# Minibinder design against a DinB family protein

The target was a DinB family protein from the Bacteroidota/Chlorobiota group.

Target sequence: MKKSIYQSQLMFNMNERLFLNALEGLTDDQTRERLSDHNNPLIWIATHTVWARYNALTFLGQPAKNPFEGMFEKFKAYDPADKYPTLDVVKEEWKKASTLLKSALEAVTEEQLAADSPLKSPIGDFTNGGTIAFLAQHESYDIGQIGFLKKYYTSKAMAY

Starting binder: SKREERLEALRREIKALSVMLDILFTNPADNNGGELSEEQEEQKEEGLKKKKEVEKKIEEELKK

All structures and binding effects here were computed, and would need experiments to confirm them.

## 1. D22R+L24D

Between D22R+L24D and the reference (the best design so far, initially the starting binder), the reference was the better predicted binder. In the binder's first helix, Asp22 had hydrogen-bonded to the backbone of target Lys74 and Phe75, while Leu24 lay against target Pro122 and Phe134. The mutant could not be placed reliably. Reversing one charge and bringing another to a hydrophobic patch were both plausible causes.

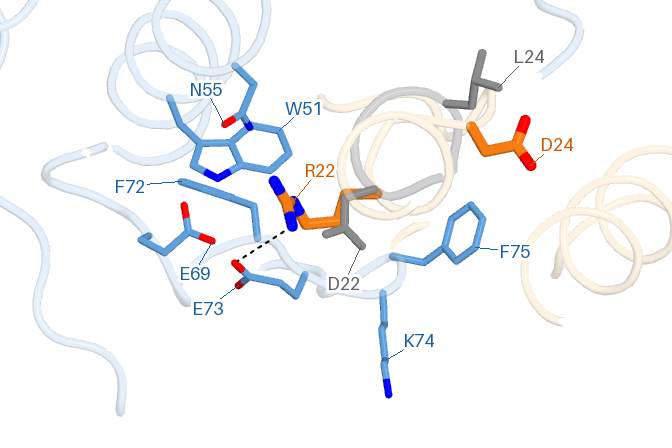
D22R+L24D near target Trp51, Lys74 and Phe75, with old side chains gray, new ones orange and target residues blue. Each close-up shows one of several predicted models, with close polar atoms joined by dashes; some don't hold up in repeat predictions, and the text doesn't count them.

## 2. N32A

N32A probably made no real difference to predicted affinity. Binder loop residue Asn32 had rested on target His38, which alanine only grazed, suggesting that this contact mattered little.

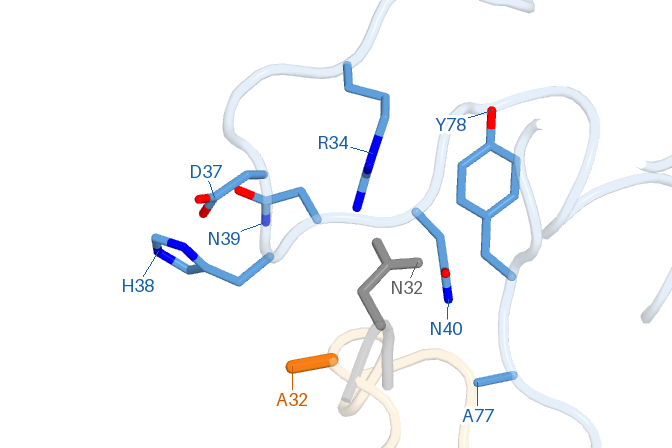
N32A beside target Asp37, His38 and Asn39.

## 3. A16M+P28S

A16M+P28S shifted predicted binding favorably. In the first helix, Met16 packed against target Phe59 and Pro118, which alanine had hardly reached. In the loop, Ser28 gave up proline's contact with target Tyr141, and binder Lys15 gained a salt bridge to target Glu69. Better hydrophobic filling and a freer loop may each have helped. This mutant became the reference.

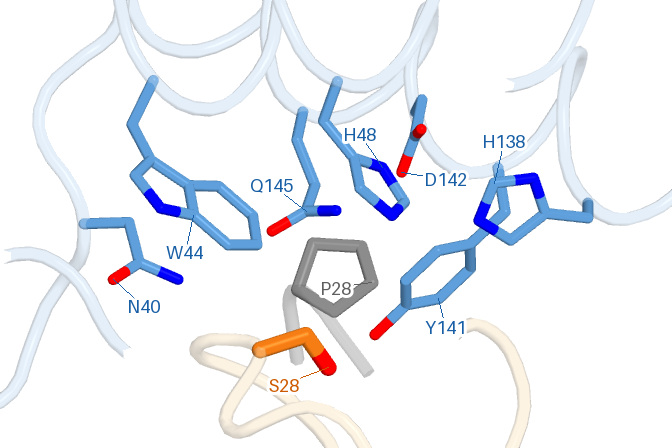
P28S near target Asn40, Tyr141 and Asp142.

## 4. D30G

With D30G installed, the design was a superior binder in the prediction. Binder Asp30 had leaned on target Tyr141, whereas Gly30 only skimmed target His38, Asn39 and Asn40. Glycine's backbone freedom probably let the loop settle, since binder Ser28 and Ala29 now hydrogen-bonded to the target. D30G was carried forward.

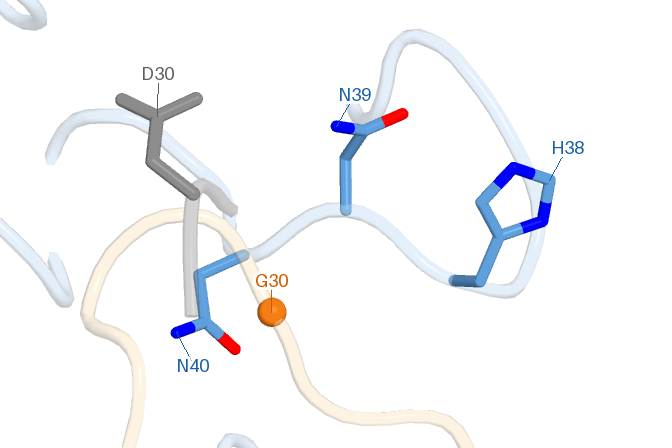
D30G by target His38, Asn39 and Asn40, with the old binder overlaid on the new pose.

## 5. E13D+N31Y

E13D+N31Y sharply reduced predicted binding. In the binder's first helix, Asp13 lost glutamate's faint contact with target Pro118. In its loop, Tyr31 reached target Ile45 and Gln145, whereas asparagine had brushed His38 and Ala77. Binder Val19 and Met20 both left target Phe59, so accommodating the ring may have disturbed the helix, though neither substitution was tested alone.

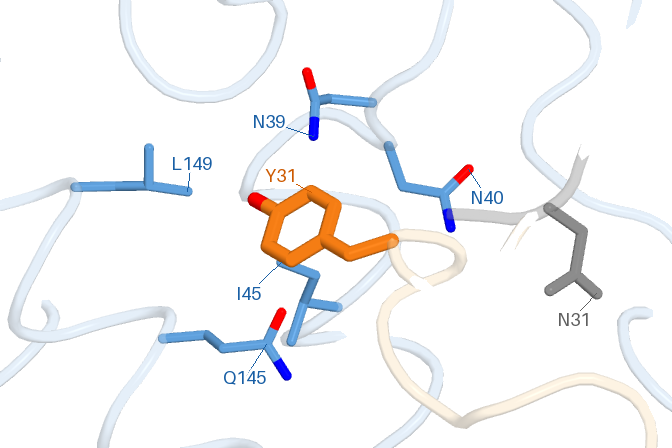
N31Y near target Ile45 and Gln145, with the old binder superposed on the new pose.

## 6. L17M+N27P

In the model, L17M+N27P left the binder no better or worse. Met17, in the first helix, added target Leu119 to leucine's contact with Pro118. Pro27, in the loop, lost asparagine's hydrogen bond to target Tyr141. A gain and a loss may have canceled, or both may have been minor.

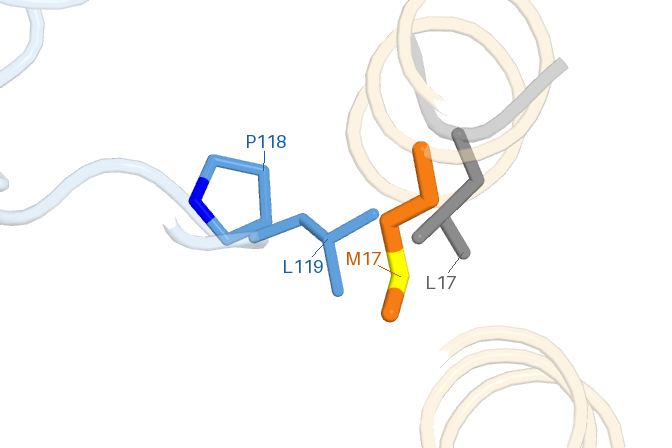
L17M beside target Pro118 and Leu119.

## 7. S28N+A29L

Of the reference and S28N+A29L, the reference was by far the better predicted binder. Binder Ser28 had touched target Trp44 and hydrogen-bonded to Asp142 and Gln145, and Asn28 kept none of these interactions. Binder Leu29 packed on target Gln145 but lost alanine's backbone bond to it. This polar site appeared to suit small loop residues.

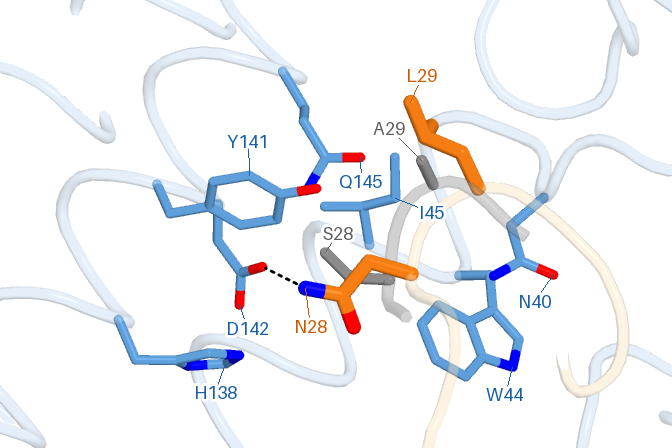
S28N+A29L among target Asn40, Trp44, Asp142 and Gln145.

## 8. L17V

L17V probably cost affinity, according to the model. Binder Val17 touched target Leu119 as well as Pro118, so its own contacts did not explain the result. Binder Val19 left target Trp51 and binder Met20 left target Pro118, but the same had happened without penalty in mutant 6.

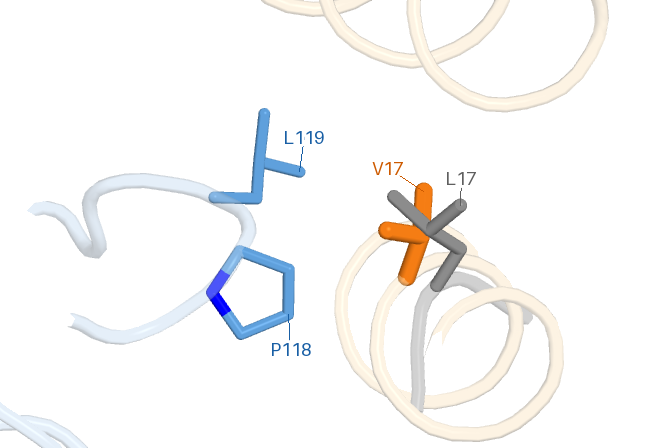
L17V next to target Pro118 and Leu119.

## 9. L17I+M20Q

L17I+M20Q left predicted binding about where it was. Binder Ile17 sat on target Pro118 as leucine had. Binder Gln20 kept methionine's contacts with target Phe59 and Leu119, lost Pro118 and Thr131, and hydrogen-bonded to the Leu119 backbone. That bond may have offset the reduced packing.

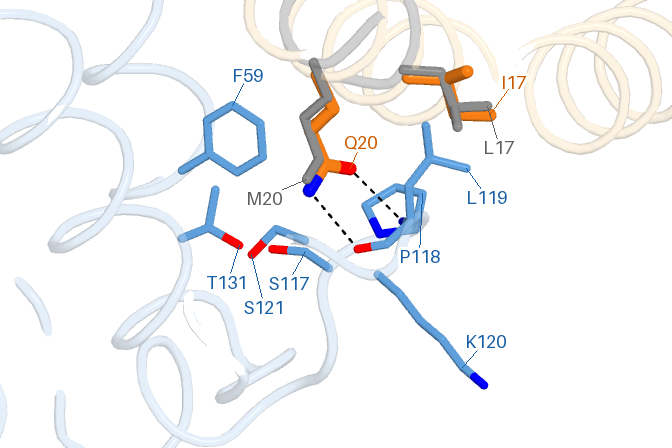
L17I+M20Q near target Phe59, Pro118, Leu119 and Thr131.

## 10. V19M+D22A

With V19M+D22A in place, the design was predicted to be a far inferior binder. In the first helix, Met19 traded valine's contact with target Trp51 for Leu135. Ala22 lost aspartate's hydrogen bond to target His48 and its contact with Phe72. As in mutant 1, removing binder Asp22 may have cost a polar anchor, but the second substitution clouded that reading.

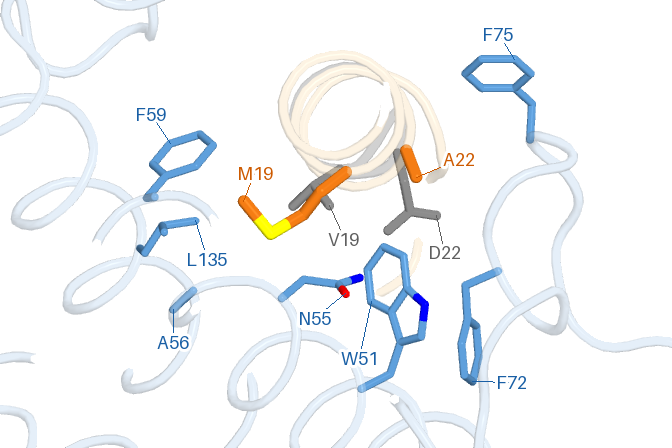
V19M+D22A near target Trp51, Asn55, Phe72 and Leu135.

## 11. T26I

T26I greatly reduced modeled binding. At the start of the binder's loop, isoleucine packed on target Trp44 as threonine had. However, binder Asn27 lost its hydrogen bond to target Tyr141, and binder Ser28 lost its hold on target Asn40 and Trp44. Threonine's size or hydroxyl probably helped position the residues after it.

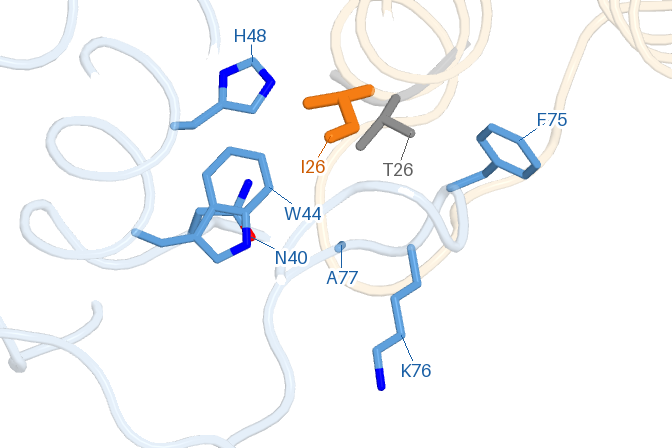
T26I beside target Trp44, His48 and Phe75.

## 12. A29H

In the model, A29H appeared to leave the binder worse at binding. The backbone of binder Ala29 had hydrogen-bonded to target Asn40 and Gln145, but His29 made only a glancing contact with Asn40. The ring was probably too bulky for the loop to sit close.

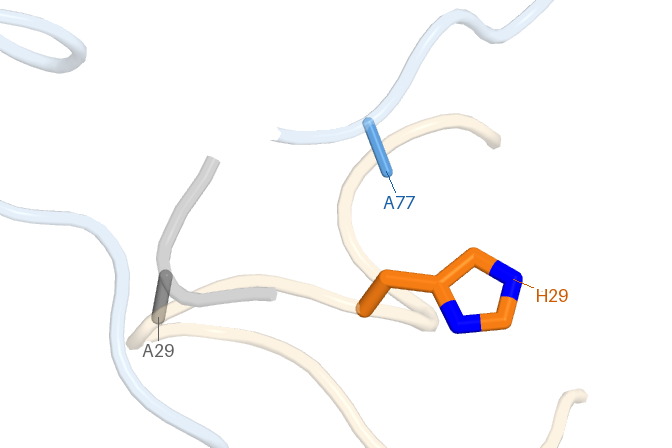
A29H and target Ala77, with the old binder laid over the new pose.

## 13. R12W+M16R

Between R12W+M16R and the reference, the prediction strongly favored the reference. In the first helix, Trp12 touched target Gly61 in place of arginine's Thr58. Arg16 still reached target Phe59 and Pro118 and hydrogen-bonded to Asn128, but the salt bridge from binder Lys15 to target Glu69 disappeared. A charge on that hydrophobic patch may have been costly, although tryptophan could have shared the blame.

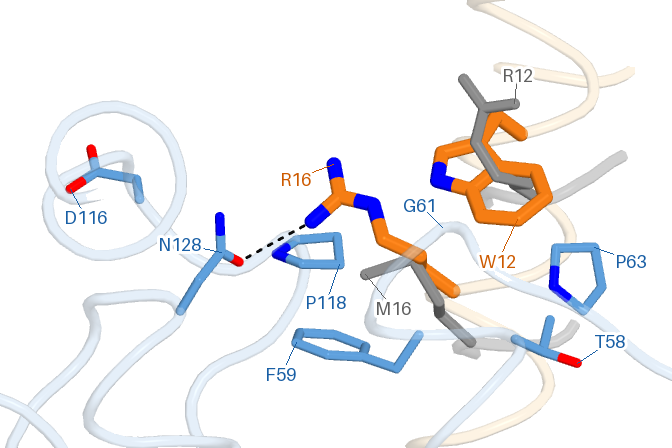
R12W+M16R near target Thr58, Phe59, Gly61 and Asn128.

## 14. S28P+A29M

S28P+A29M probably lowered affinity, by the model's estimate. Binder Met29 preserved alanine's backbone bonds, and binder Pro28 packed on target Tyr141, Asp142 and Gln145. However, serine's hydrogen bonds to the latter two were gone. As with mutant 7, packing seemed a poor replacement for the hydroxyl.

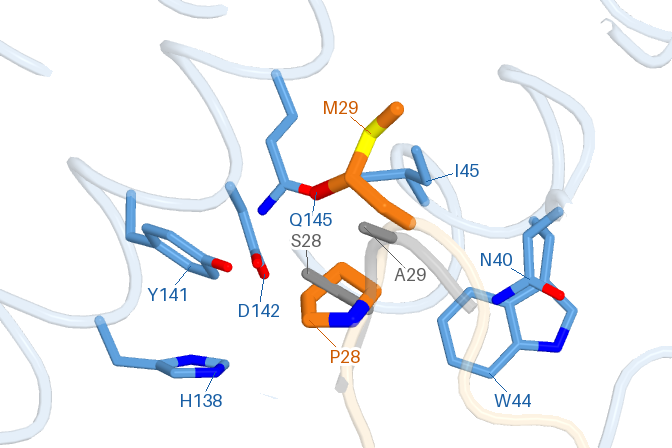
S28P+A29M by target Asn40, Tyr141, Asp142 and Gln145.

## 15. G30N

G30N shifted predicted binding very unfavorably. Binder Gly30 had lain lightly along target His38, Asn39 and Asn40, while asparagine found no lasting contact. With both aspartate and asparagine faring worse here, the loop probably needed glycine's flexibility or lack of a side chain.

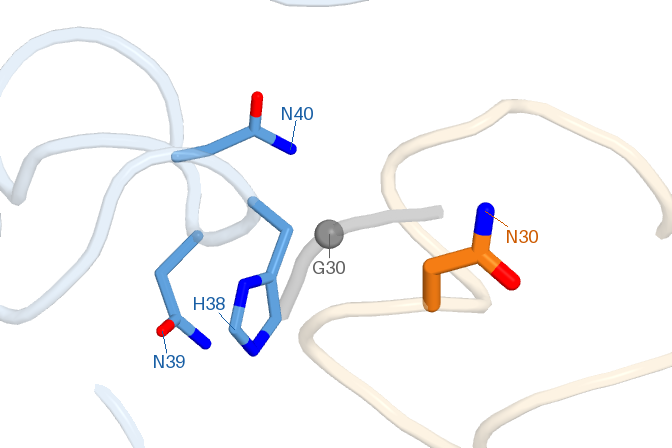
G30N near target His38, Asn39 and Asn40.

## 16. L17M+I23L

With L17M+I23L installed, the design was a superior predicted binder. In the first helix, Met17 again spanned target Pro118 and Leu119. Leu23 kept isoleucine's packing on target Phe134 and His138 and added a hydrogen bond from its backbone to His138. Unbranched at its beta carbon, leucine may have seated the helix better, but I23L was not tested alone. Both substitutions entered the reference.

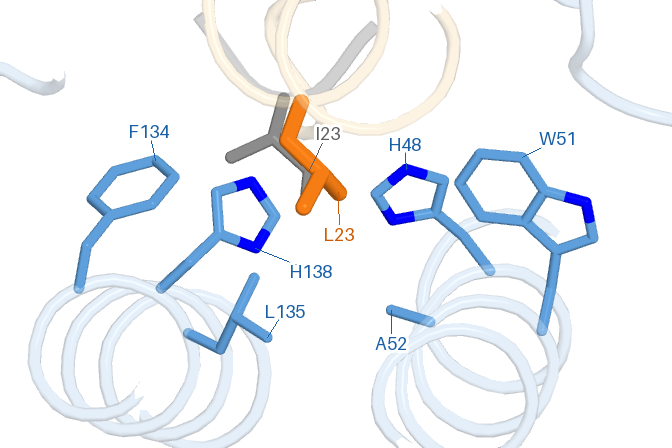
I23L near target Phe134, Leu135 and His138.

## 17. T26G

T26G reduced predicted binding. Binder Gly26 lost threonine's contact with target Trp44. Binder Asn27 moved onto that ring and lost its bond to target Tyr141, while binder Ser28 lost its bonds to target Asn40 and Asp142. As with isoleucine, the loop appeared to rearrange without threonine.

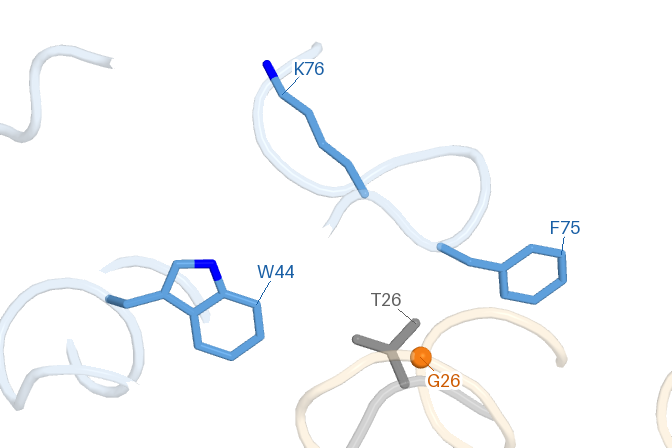
T26G beside target Trp44 and Phe75.

## Final design and what the target favors

The best design was mutant 16, carrying A16M+L17M+I23L+P28S+D30G. It had a confidently modeled interface and was predicted to bind far better than the starting binder.

Final sequence: SKREERLEALRREIKMMSVMLDLLFTNSAGNNGGELSEEQEEQKEEGLKKKKEVEKKIEEELKK

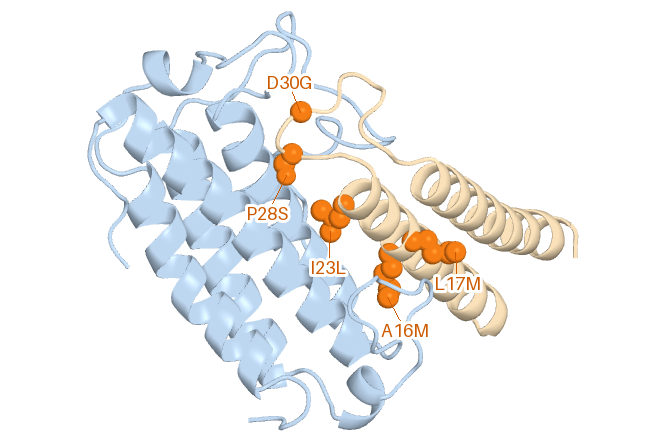
The final complex, with the target pale blue, the binder pale orange and side chains that differ from the start as orange spheres.

Along the binder's first helix, the predictions favored nonpolar side chains: Met16, Met17 and Met20 over target Phe59, Pro118 and Leu119, Val19 against target Asn55 and Phe59, and Leu23 and Leu24 around target Phe134. Binder Leu21 and Phe25 covered target Phe75 but were never varied. Binder Asp22 supplied hydrogen bonds, and binder Lys15 paired with target Glu69.

In the binder's loop, the predictions favored small residues: Thr26 on target Trp44, Ser28 bonding to target Asp142 and Gln145, Ala29 with its backbone against target Asn40, and glycine at 30. Binder position 32 tolerated alanine, and position 20 tolerated glutamine alongside L17I.

The clearest things to avoid in the binder, each tested alone, were Val17, Ile26, Gly26, His29 and Asn30. Paired substitutions also argued, less directly, against replacing Asp22 or Ser28, placing charges at 16 or 24, and adding bulk at 12, 19 or 31.